# Designing a minibinder for a hemerythrin-like protein

Target, a hemerythrin-like domain-containing protein from Betaproteobacteria: MSTTITTLVRQHRDCDEAIEQVEACVRAKDWDAAAGAFARLEFALQGNFSTEEQRLFPAFEQAVGFSNGPTAVMRHEHDEVRGLLDNAREWLELKDVAALAAELDTLVVLLQQHNVKEENVLFPMCQAQVKGLDTLLADFASGPAAHP

Starting binder, 63 residues: PLTKLEKVFPGFLVFIKELDQIDRFLDRLFKDDRRLSRRERREMRKALYEKAAKKFKKKVKKL

Co-folded model of the target and the binder:
């Protein structure tokens, strides 16, 4: 498995953990901690999405010669997630526990489906089609180039 | 190559529909059983998604 794919899968797991942290803070009604956890969730998701949108998806689209297949589906779902994050931020600011919890549940479901499709379909296709996949992220400033 | 993608994409659309069917099934199940924790519900969903993904991968290997 490419080091690029391993990195992206790790980013998916980091996002999963970040959501759980937000949910824990909300259940505890620790709103200062919830705001911090939500900011970290936003940063983790944007890091993963921007890495895929700016490096992985273009490399796949260039390798296969079209952009209206799996990557179009993935790009659309990134936009759906951004919408859910905007809604969740509003509920967090209002300290609306029930609305925020419901939004986070919707987010988890969407991300679980999204990540399953990337990890089982798109990423294997990238491994088969994209030359230089292992070095794709080497100079990416907003992504896991800052990996600990 | 393009040929491999052409064989996979119809199955991908079916796979998306299977994930949606899993969600509808689980929504009914979770409505009826309020004793499951959020973690347990997510683990069940993940397991069903992975089972569907494994079935899809077997079909792709035969192409």
């Amino acid at each position: 498995m490419s080091t690029t794919i391993t990195t992206l899968v790790r980013q998916h797991r980091d996002c999963d953990e970040a959501i759980e942290q937000v949910e824990a803070c909300v259940r505890a009604k620790d709103w200062d901690a919830a705001a911090g956890a939500f900011a970290r969730l936003e940063f983790a998701l944007q890091g993963n999405f921007s890495t895929e949108e700016q490096r992985l998806f273009p490399a796949f689209e260039q390798a296969v010669g079209f952009s209206n297949g799996p990557t179009a589906v993935m790009r659309h779902e990134h936009d759906e997630v951004r919408g859910l994050l905007d809604n969740a931020r509003e509920w967090l600011e209002l300290k609306d526990v029930a609305a925020l919890a419901a939004e986070l549940d919707t987010l988890v479901v969407l991300l679980q489906q999204h990540n399953v499709k990337e990890e089982n379909v798109l990423f294997p296709m990238c491994q088969a089609q994209v030359k230089g996949l292992d070095t794709l992220l080497a100079d990416f400033a907003s992504g896991p180039a800052a990996h600990p | 190559p393009l040929t491999k993608l052409e064989k996979v994409f119809p199955g991908f659309l079916v796979f998306i529909k299977e994930l949606d069917q899993i969600d509808r099934f689980l929504d009914r199940l979770f409505k009826d059983d309020r004793r499951l924790s959020r973690r347990e519900r997510r683990e069940m969903r993940k397991a069903l998604y992975e089972k569907a993904a494994k079935k899809f991968k077997k079909k792709v290997k035969k192409l």

The site is mostly helical. Binder helix 1 lies against the target's Phe66–Pro70 loop region, Lys117 and Val121. Helix 2 follows the target from Asp105 to Asn120, also reaching Glu23.

All structures and binding outcomes here are computer predictions, not measurements. Each mutant carries replacements in the binder and is compared with the reference, the best design so far.

## Helix 2 near the target's Gln112

How should the R28K, R45K, K46L mutant rank against the reference in predicted binding?

Result: Above it, so all three replacements carry forward. On helix 2, Leu46 rests against target Gln112, which lysine only grazed, and Lys45 keeps arginine's contact with target Val109. Position 28 stays off the interface. Tyr49 gains a hydrogen bond to target Gln113, while Asp20 and Lys57 lose theirs and Arg38 loses its salt bridge. Closer packing may help, but no replacement can be credited alone.

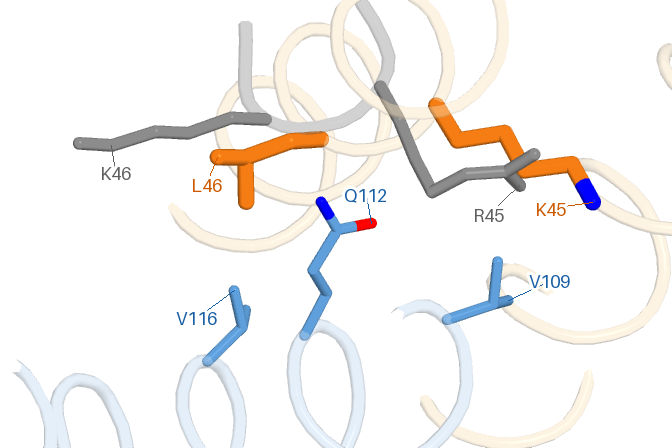
R45K and K46L near target Val109, Gln112 and Val116, with old side chains gray, new ones orange and target residues blue. Here and below, any dashes link polar atoms that lie close in one sampled model; some don't hold up in repeat predictions, and the text doesn't count them.

Would the E43A, Y49F, K57R mutant be preferred over the reference?

Result: Yes, it is predicted to bind better and becomes the reference. Without the hydroxyl, helix 2's Phe49 gives up the bond to target Gln113 and trades target Val116 for Val109, still lying against both glutamines. That hydrogen bond appears dispensable. Position 43 makes no steady contact, and Arg57 only brushes target Asn120, which lysine leaned on.

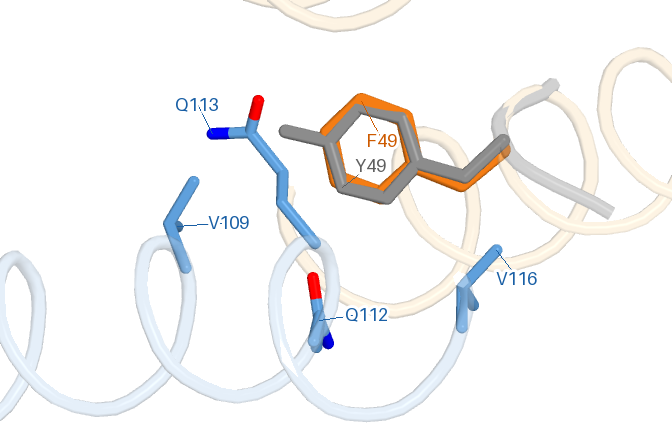
Y49F beside target Val109, Gln112, Gln113 and Val116.

## Leu5, Leu19 and the face of helix 2

Is L5I, E18D, L19I bad news for binding?

Result: Yes, predicted binding suffers greatly. Leu5, early in helix 1, nestles among target Val64, Phe66, Pro70 and Met125; isoleucine reaches only Phe66. Ile19 keeps leucine's contacts and position 18 has none, but Phe12 loses target Val73 and Lys117. Isoleucine branches nearer the backbone, which may fit this patch poorly.

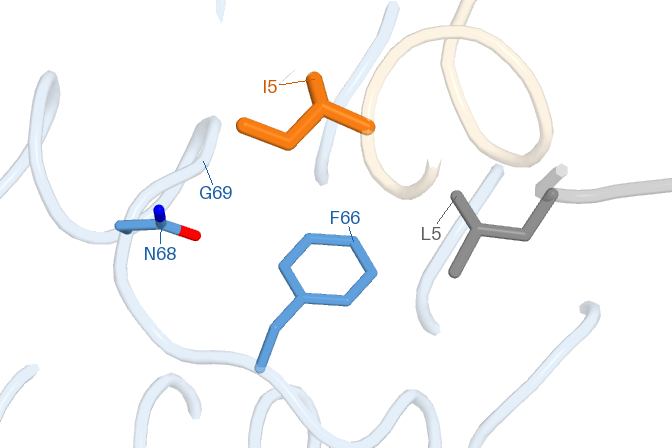
L5I near target Phe66, Asn68 and Gly69, with the old binder laid onto the new pose.

Where should R38M, R39K, R42H rank in predicted binding?

Result: Far below the reference, with no reliable placement on the target. In the reference, helix 2's Arg42 forms salt bridges with target Glu23 and Asp105, and Arg38 lies against target Ala101 and Asp105. Shorter, mostly uncharged histidine probably cannot replace those bridges, and methionine removes another positive charge near this acidic patch.

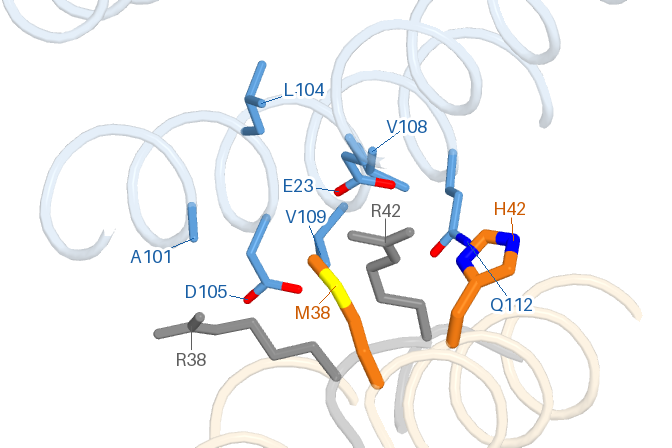
R42H and R38M laid onto the earlier pose, near target Glu23, Ala101 and Asp105.

Would L5W, F15Y, F49I be preferred for engaging the target?

Result: No, the reference is predicted to bind far better. Trp5 leaves the target's Phe66 patch for Pro124, Met125, Ala128 and Gln129, suggesting it is too bulky for leucine's place. Tyr15 keeps target Val121 but loses Lys117, and Ile49 swaps target Val109 for Val116.

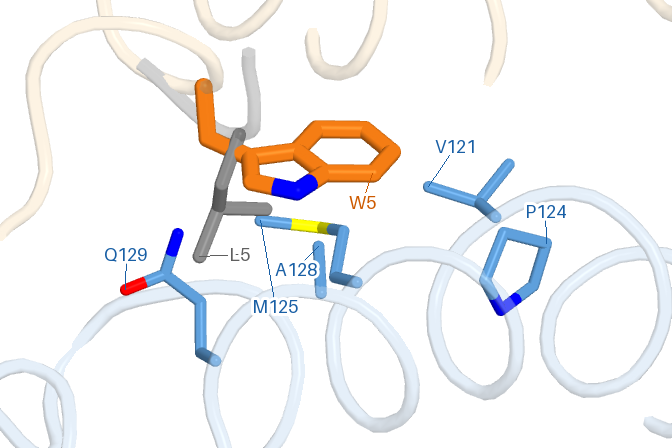
L5W near target Pro124, Met125, Ala128 and Gln129, with the old binder laid onto the new pose.

Does L19D, R38M, L46K spell trouble for binding?

Result: Yes, predicted binding falls sharply, and the placement is uncertain. Helix 1's Leu19 normally covers target Gln113 and Lys117. Even polar residues offer carbon stems for packing, which short, charged aspartate would probably cover poorly. The side chains facing target Asp105 and Gln112 change too, so the blame cannot be assigned.

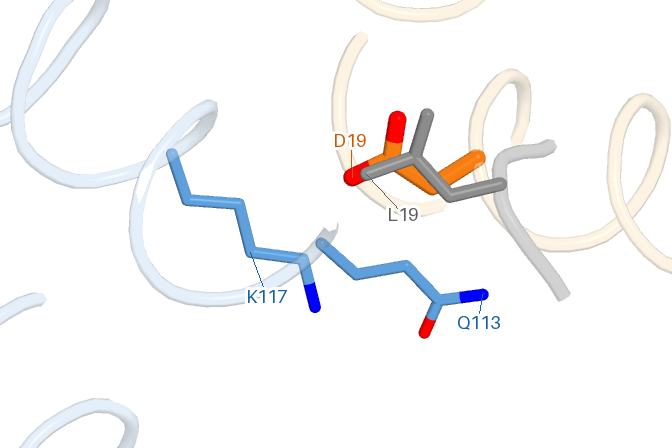
L19D beside target Gln113 and Lys117.

How should D20S, K45R, F49E rank in predicted binding?

Result: Far below the reference, without a dependable pose. Glutamate puts a charge where Phe49's ring covers target Val109, Gln112 and Gln113, a plausible cost. Asp20 only skims target Gln113, and Arg45 restores a starting residue.

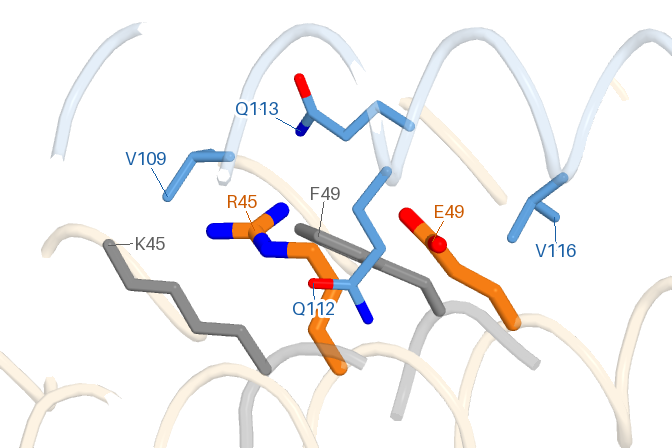
F49E and K45R near target Val109, Gln112, Gln113 and Val116.

## The helix 1 rings and Arg42

Would F9Y, F15L, L46K be preferred over the reference?

Result: No; neither is predicted to bind noticeably better, and the reference stays. Tyr9 keeps the ring against target Gly69 and Pro70. Leu15 has only a light hold on target Lys117 and Val121, while Phe49 and Ala53 pick up target Val116. Lys46 contacts target Gln112 as leucine does, suggesting that leucine is not essential there.

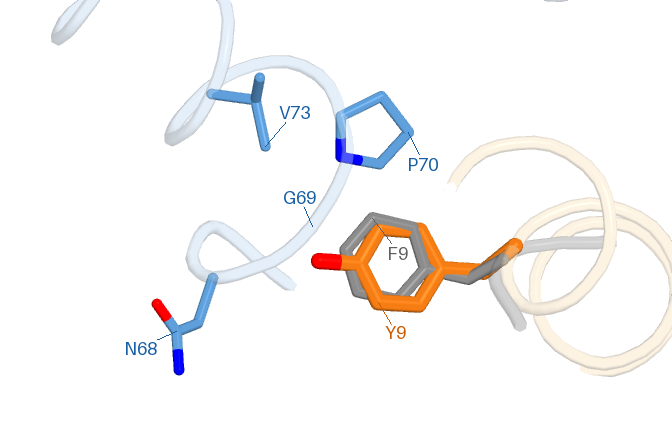
F9Y beside target Asn68, Gly69, Pro70 and Val73.

Is L19E, R42Y, K45S bad news for binding?

Result: Yes, predicted binding is far weaker, with no trustworthy pose. Tyrosine cannot supply Arg42's charge to target Glu23 and Asp105. Glutamate makes position 19 charged, and serine offers target Val109 much less carbon surface than Lys45. Any of these could contribute.

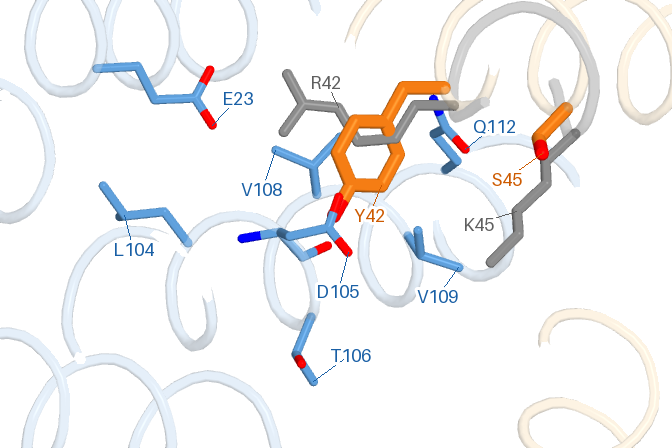
R42Y and K45S laid onto the earlier pose, near target Glu23, Asp105 and Val109.

Where should F12Q, L46Y, F49M rank in predicted binding?

Result: Far below the reference, and its position is unresolved. Phe12 normally sits among target Pro70, Val73, Lys117 and Val121, a largely nonpolar hollow likely ill suited to glutamine. Helix 2 also exchanges the Phe49 ring for a flexible chain and gains bulk beside target Gln112.

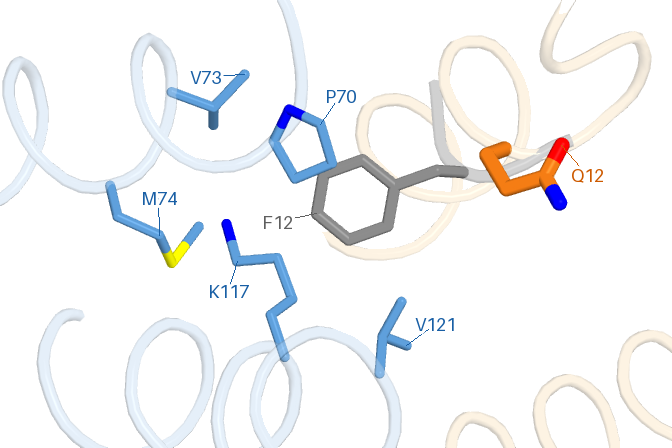
F12Q laid onto the earlier pose, among target Pro70, Val73, Lys117 and Val121.

Would D20N, R39K, K45R be preferred for engaging the target?

Result: No, the reference is predicted to bind much better. Asn20 gains a hydrogen bond to target Gln113, Lys39 avoids the like-charge approach to target Arg27, and Arg45 keeps target Val109. Arg42 and Phe49 both lose that valine, but the contacts do not readily explain so large a drop.

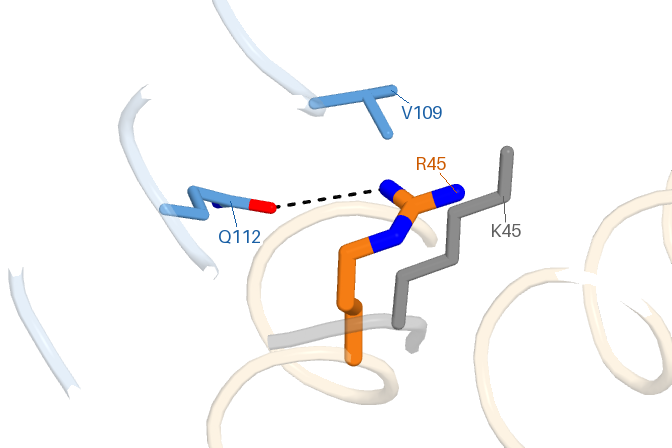
K45R beside target Val109 and Gln112.

Does F15E, I16T, A53P spell trouble for binding?

Result: Yes, predicted binding drops steeply, and no pose is convincing. Phe15 and Ile16 normally cover target Val73, Lys117 and Val121 between them, and both become polar. Proline may also distort helix 2 where Ala53 meets target Asn120.

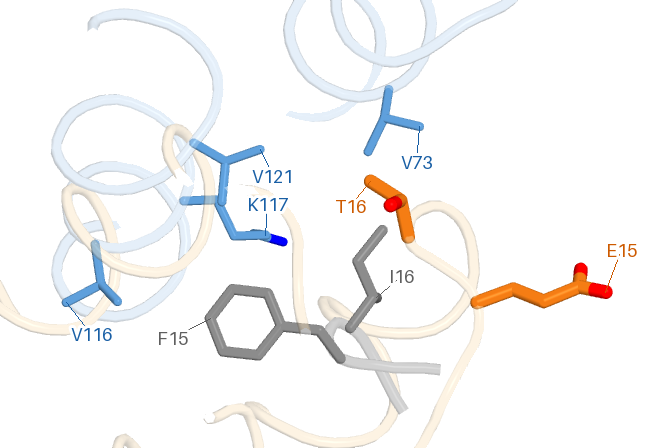
F15E and I16T laid onto the earlier pose, near target Val73, Lys117 and Val121.

How should F12W, D20A, A53Q rank in predicted binding?

Result: Far below the reference, in a shifted pose. Trp12 keeps target Pro70 and Val121 but trades Val73 and Lys117 for Met125, while Phe9 leaves the target loop. Ala20 still only skims target Gln113, and Gln53 adds a hydrogen bond to target Asn120. Extra bulk at 12 or 53 may displace the binder.

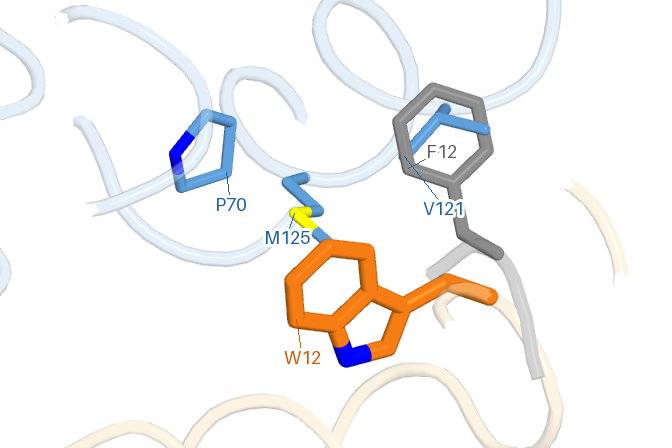
F12W near target Pro70, Val121 and Met125, with the old binder laid onto the new pose.

## The loop contacts and the acidic patch

Would L5A, R42Q, K45F be preferred over the reference?

Result: No, it is predicted to bind far worse, in a different pose. Ala5 retains only target Phe66. Gln42 hydrogen-bonds to target Gln112 and Gln113 instead of bridging the acids, and Phe45 moves from target Val109 to Gln113 and Val116. Both ends of the interface seem to lose their anchors.

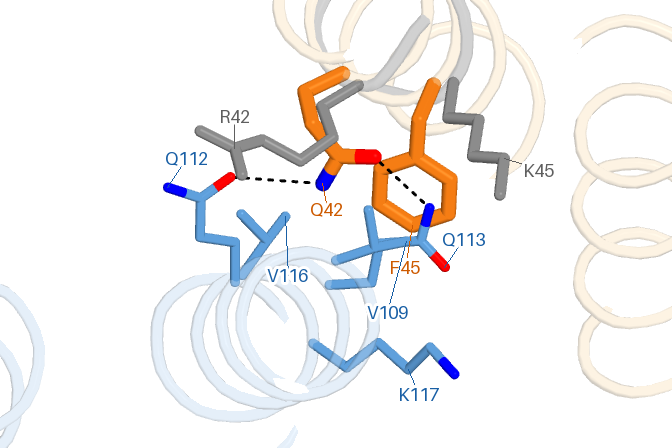
R42Q and K45F near target Val109, Gln112, Gln113 and Val116, with the old binder laid onto the new pose.

Is F9M, F12I, R42M bad news for binding?

Result: Yes, predicted binding suffers heavily, and the pose is in doubt. Both rings around target Pro70 disappear. Methionine resembles Arg42's carbon stem, which lies along target Val108 and Val109, but lacks its charge. Nonpolar character alone seems insufficient across this set.

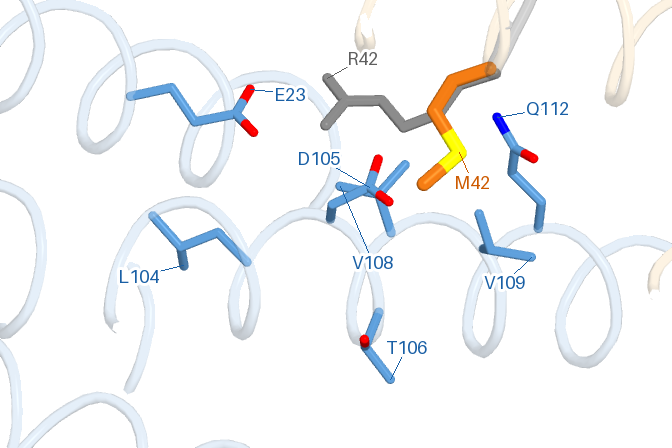
R42M laid onto the earlier pose, near target Glu23, Asp105, Val108 and Val109.

Where should L19Q, R42Q, A53P rank in predicted binding?

Result: Far below the reference, with no credible placement. Glutamine removes the charge at 42 and makes position 19 polar opposite target Gln113 and Lys117, while proline may bend helix 2. These possible costs cannot be separated.

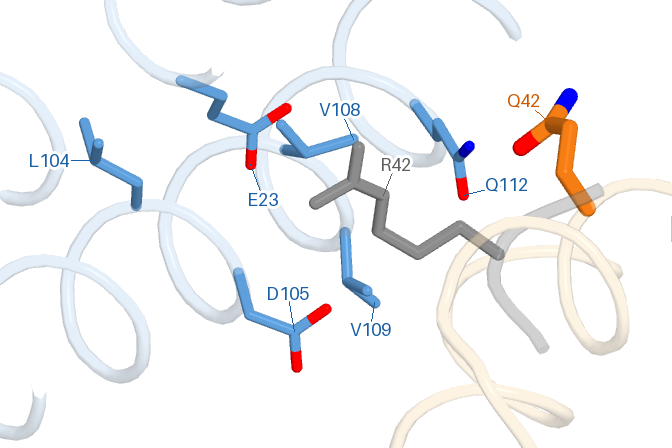
R42Q laid onto the earlier pose, near target Glu23, Asp105 and Gln112.

Would F9L, D23E, R57F be preferred for engaging the target?

Result: No, predicted binding strongly favors the reference. Leu9 keeps target Gly69 but loses Pro70, as does Leu5. The binder's Glu23 gains a hydrogen bond to target Gln113, and Phe57 settles against target Pro124. These gains apparently fail to offset the loss of a flat ring against the proline.

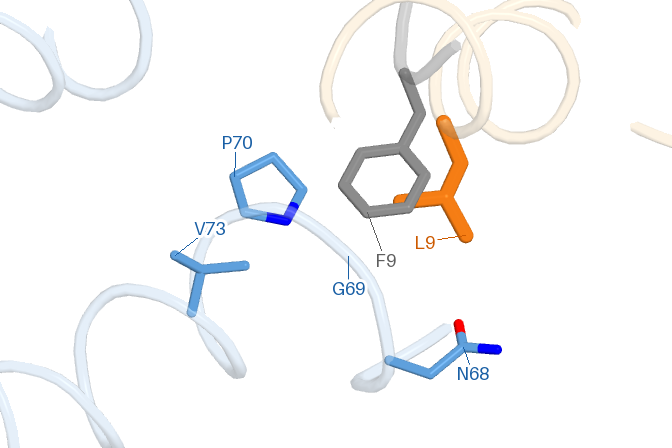
F9L beside target Asn68, Gly69, Pro70 and Val73.

Is I16V, R38K, L46V bad news for binding?

Result: Yes, predicted binding falls a long way. Smaller Val16 loses target Val73 and only brushes Lys117, which Phe12 also loses. Lys38 forms a salt bridge with target Asp105 but leaves Ala101, and Val46 keeps target Gln112. Looser helix 1 packing is a plausible cause.

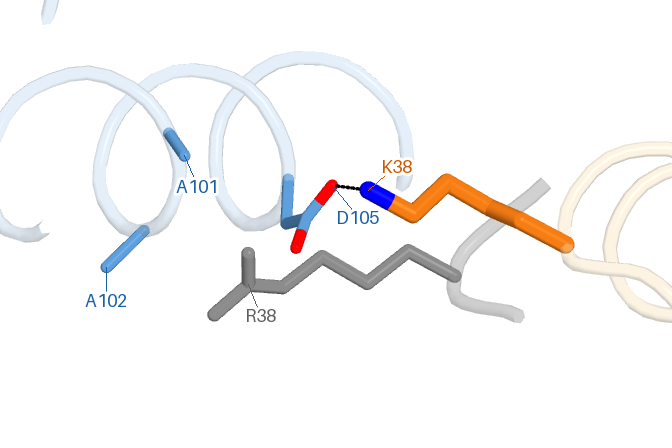
R38K near target Ala101, Ala102 and Asp105.

## What this target wants

The best design carries R28K, E43A, R45K, K46L, Y49F and K57R. It is predicted to bind far better than the start, with a confidently modelled interface.

Final sequence: PLTKLEKVFPGFLVFIKELDQIDRFLDKLFKDDRRLSRRERRAMKLALFEKAAKKFRKKVKKL

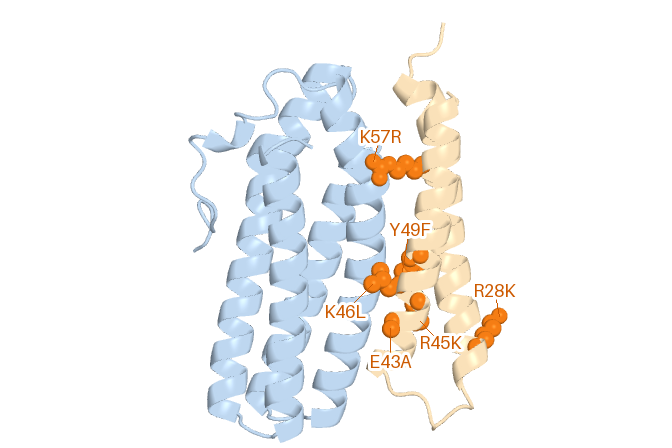
The final complex, with the target pale blue, the binder pale orange and side chains that differ from the start as orange spheres.

Because replacements come in groups, the lessons for single positions are inferences. On helix 1, the predictions favor closely fitted nonpolar side chains: Leu5 by target Phe66, Phe9 or Tyr9 against target Pro70, Phe12 in the neighboring hollow, and Ile16 and Leu19 along target Lys117. Position 15 appears to accept phenylalanine or leucine.

On helix 2, they favor Arg42 bridging target Glu23 and Asp105, with Arg38 nearby, Lys45 and Phe49 over target Val109, and small Ala53 against target Asn120. Leucine or lysine appears to serve at 46.

The predictions argue against replacing Arg42, reshaping positions 5 and 12, putting polar groups in place of the nonpolar core, or introducing proline into helix 2. They give little reason to trade good packing for an extra hydrogen bond.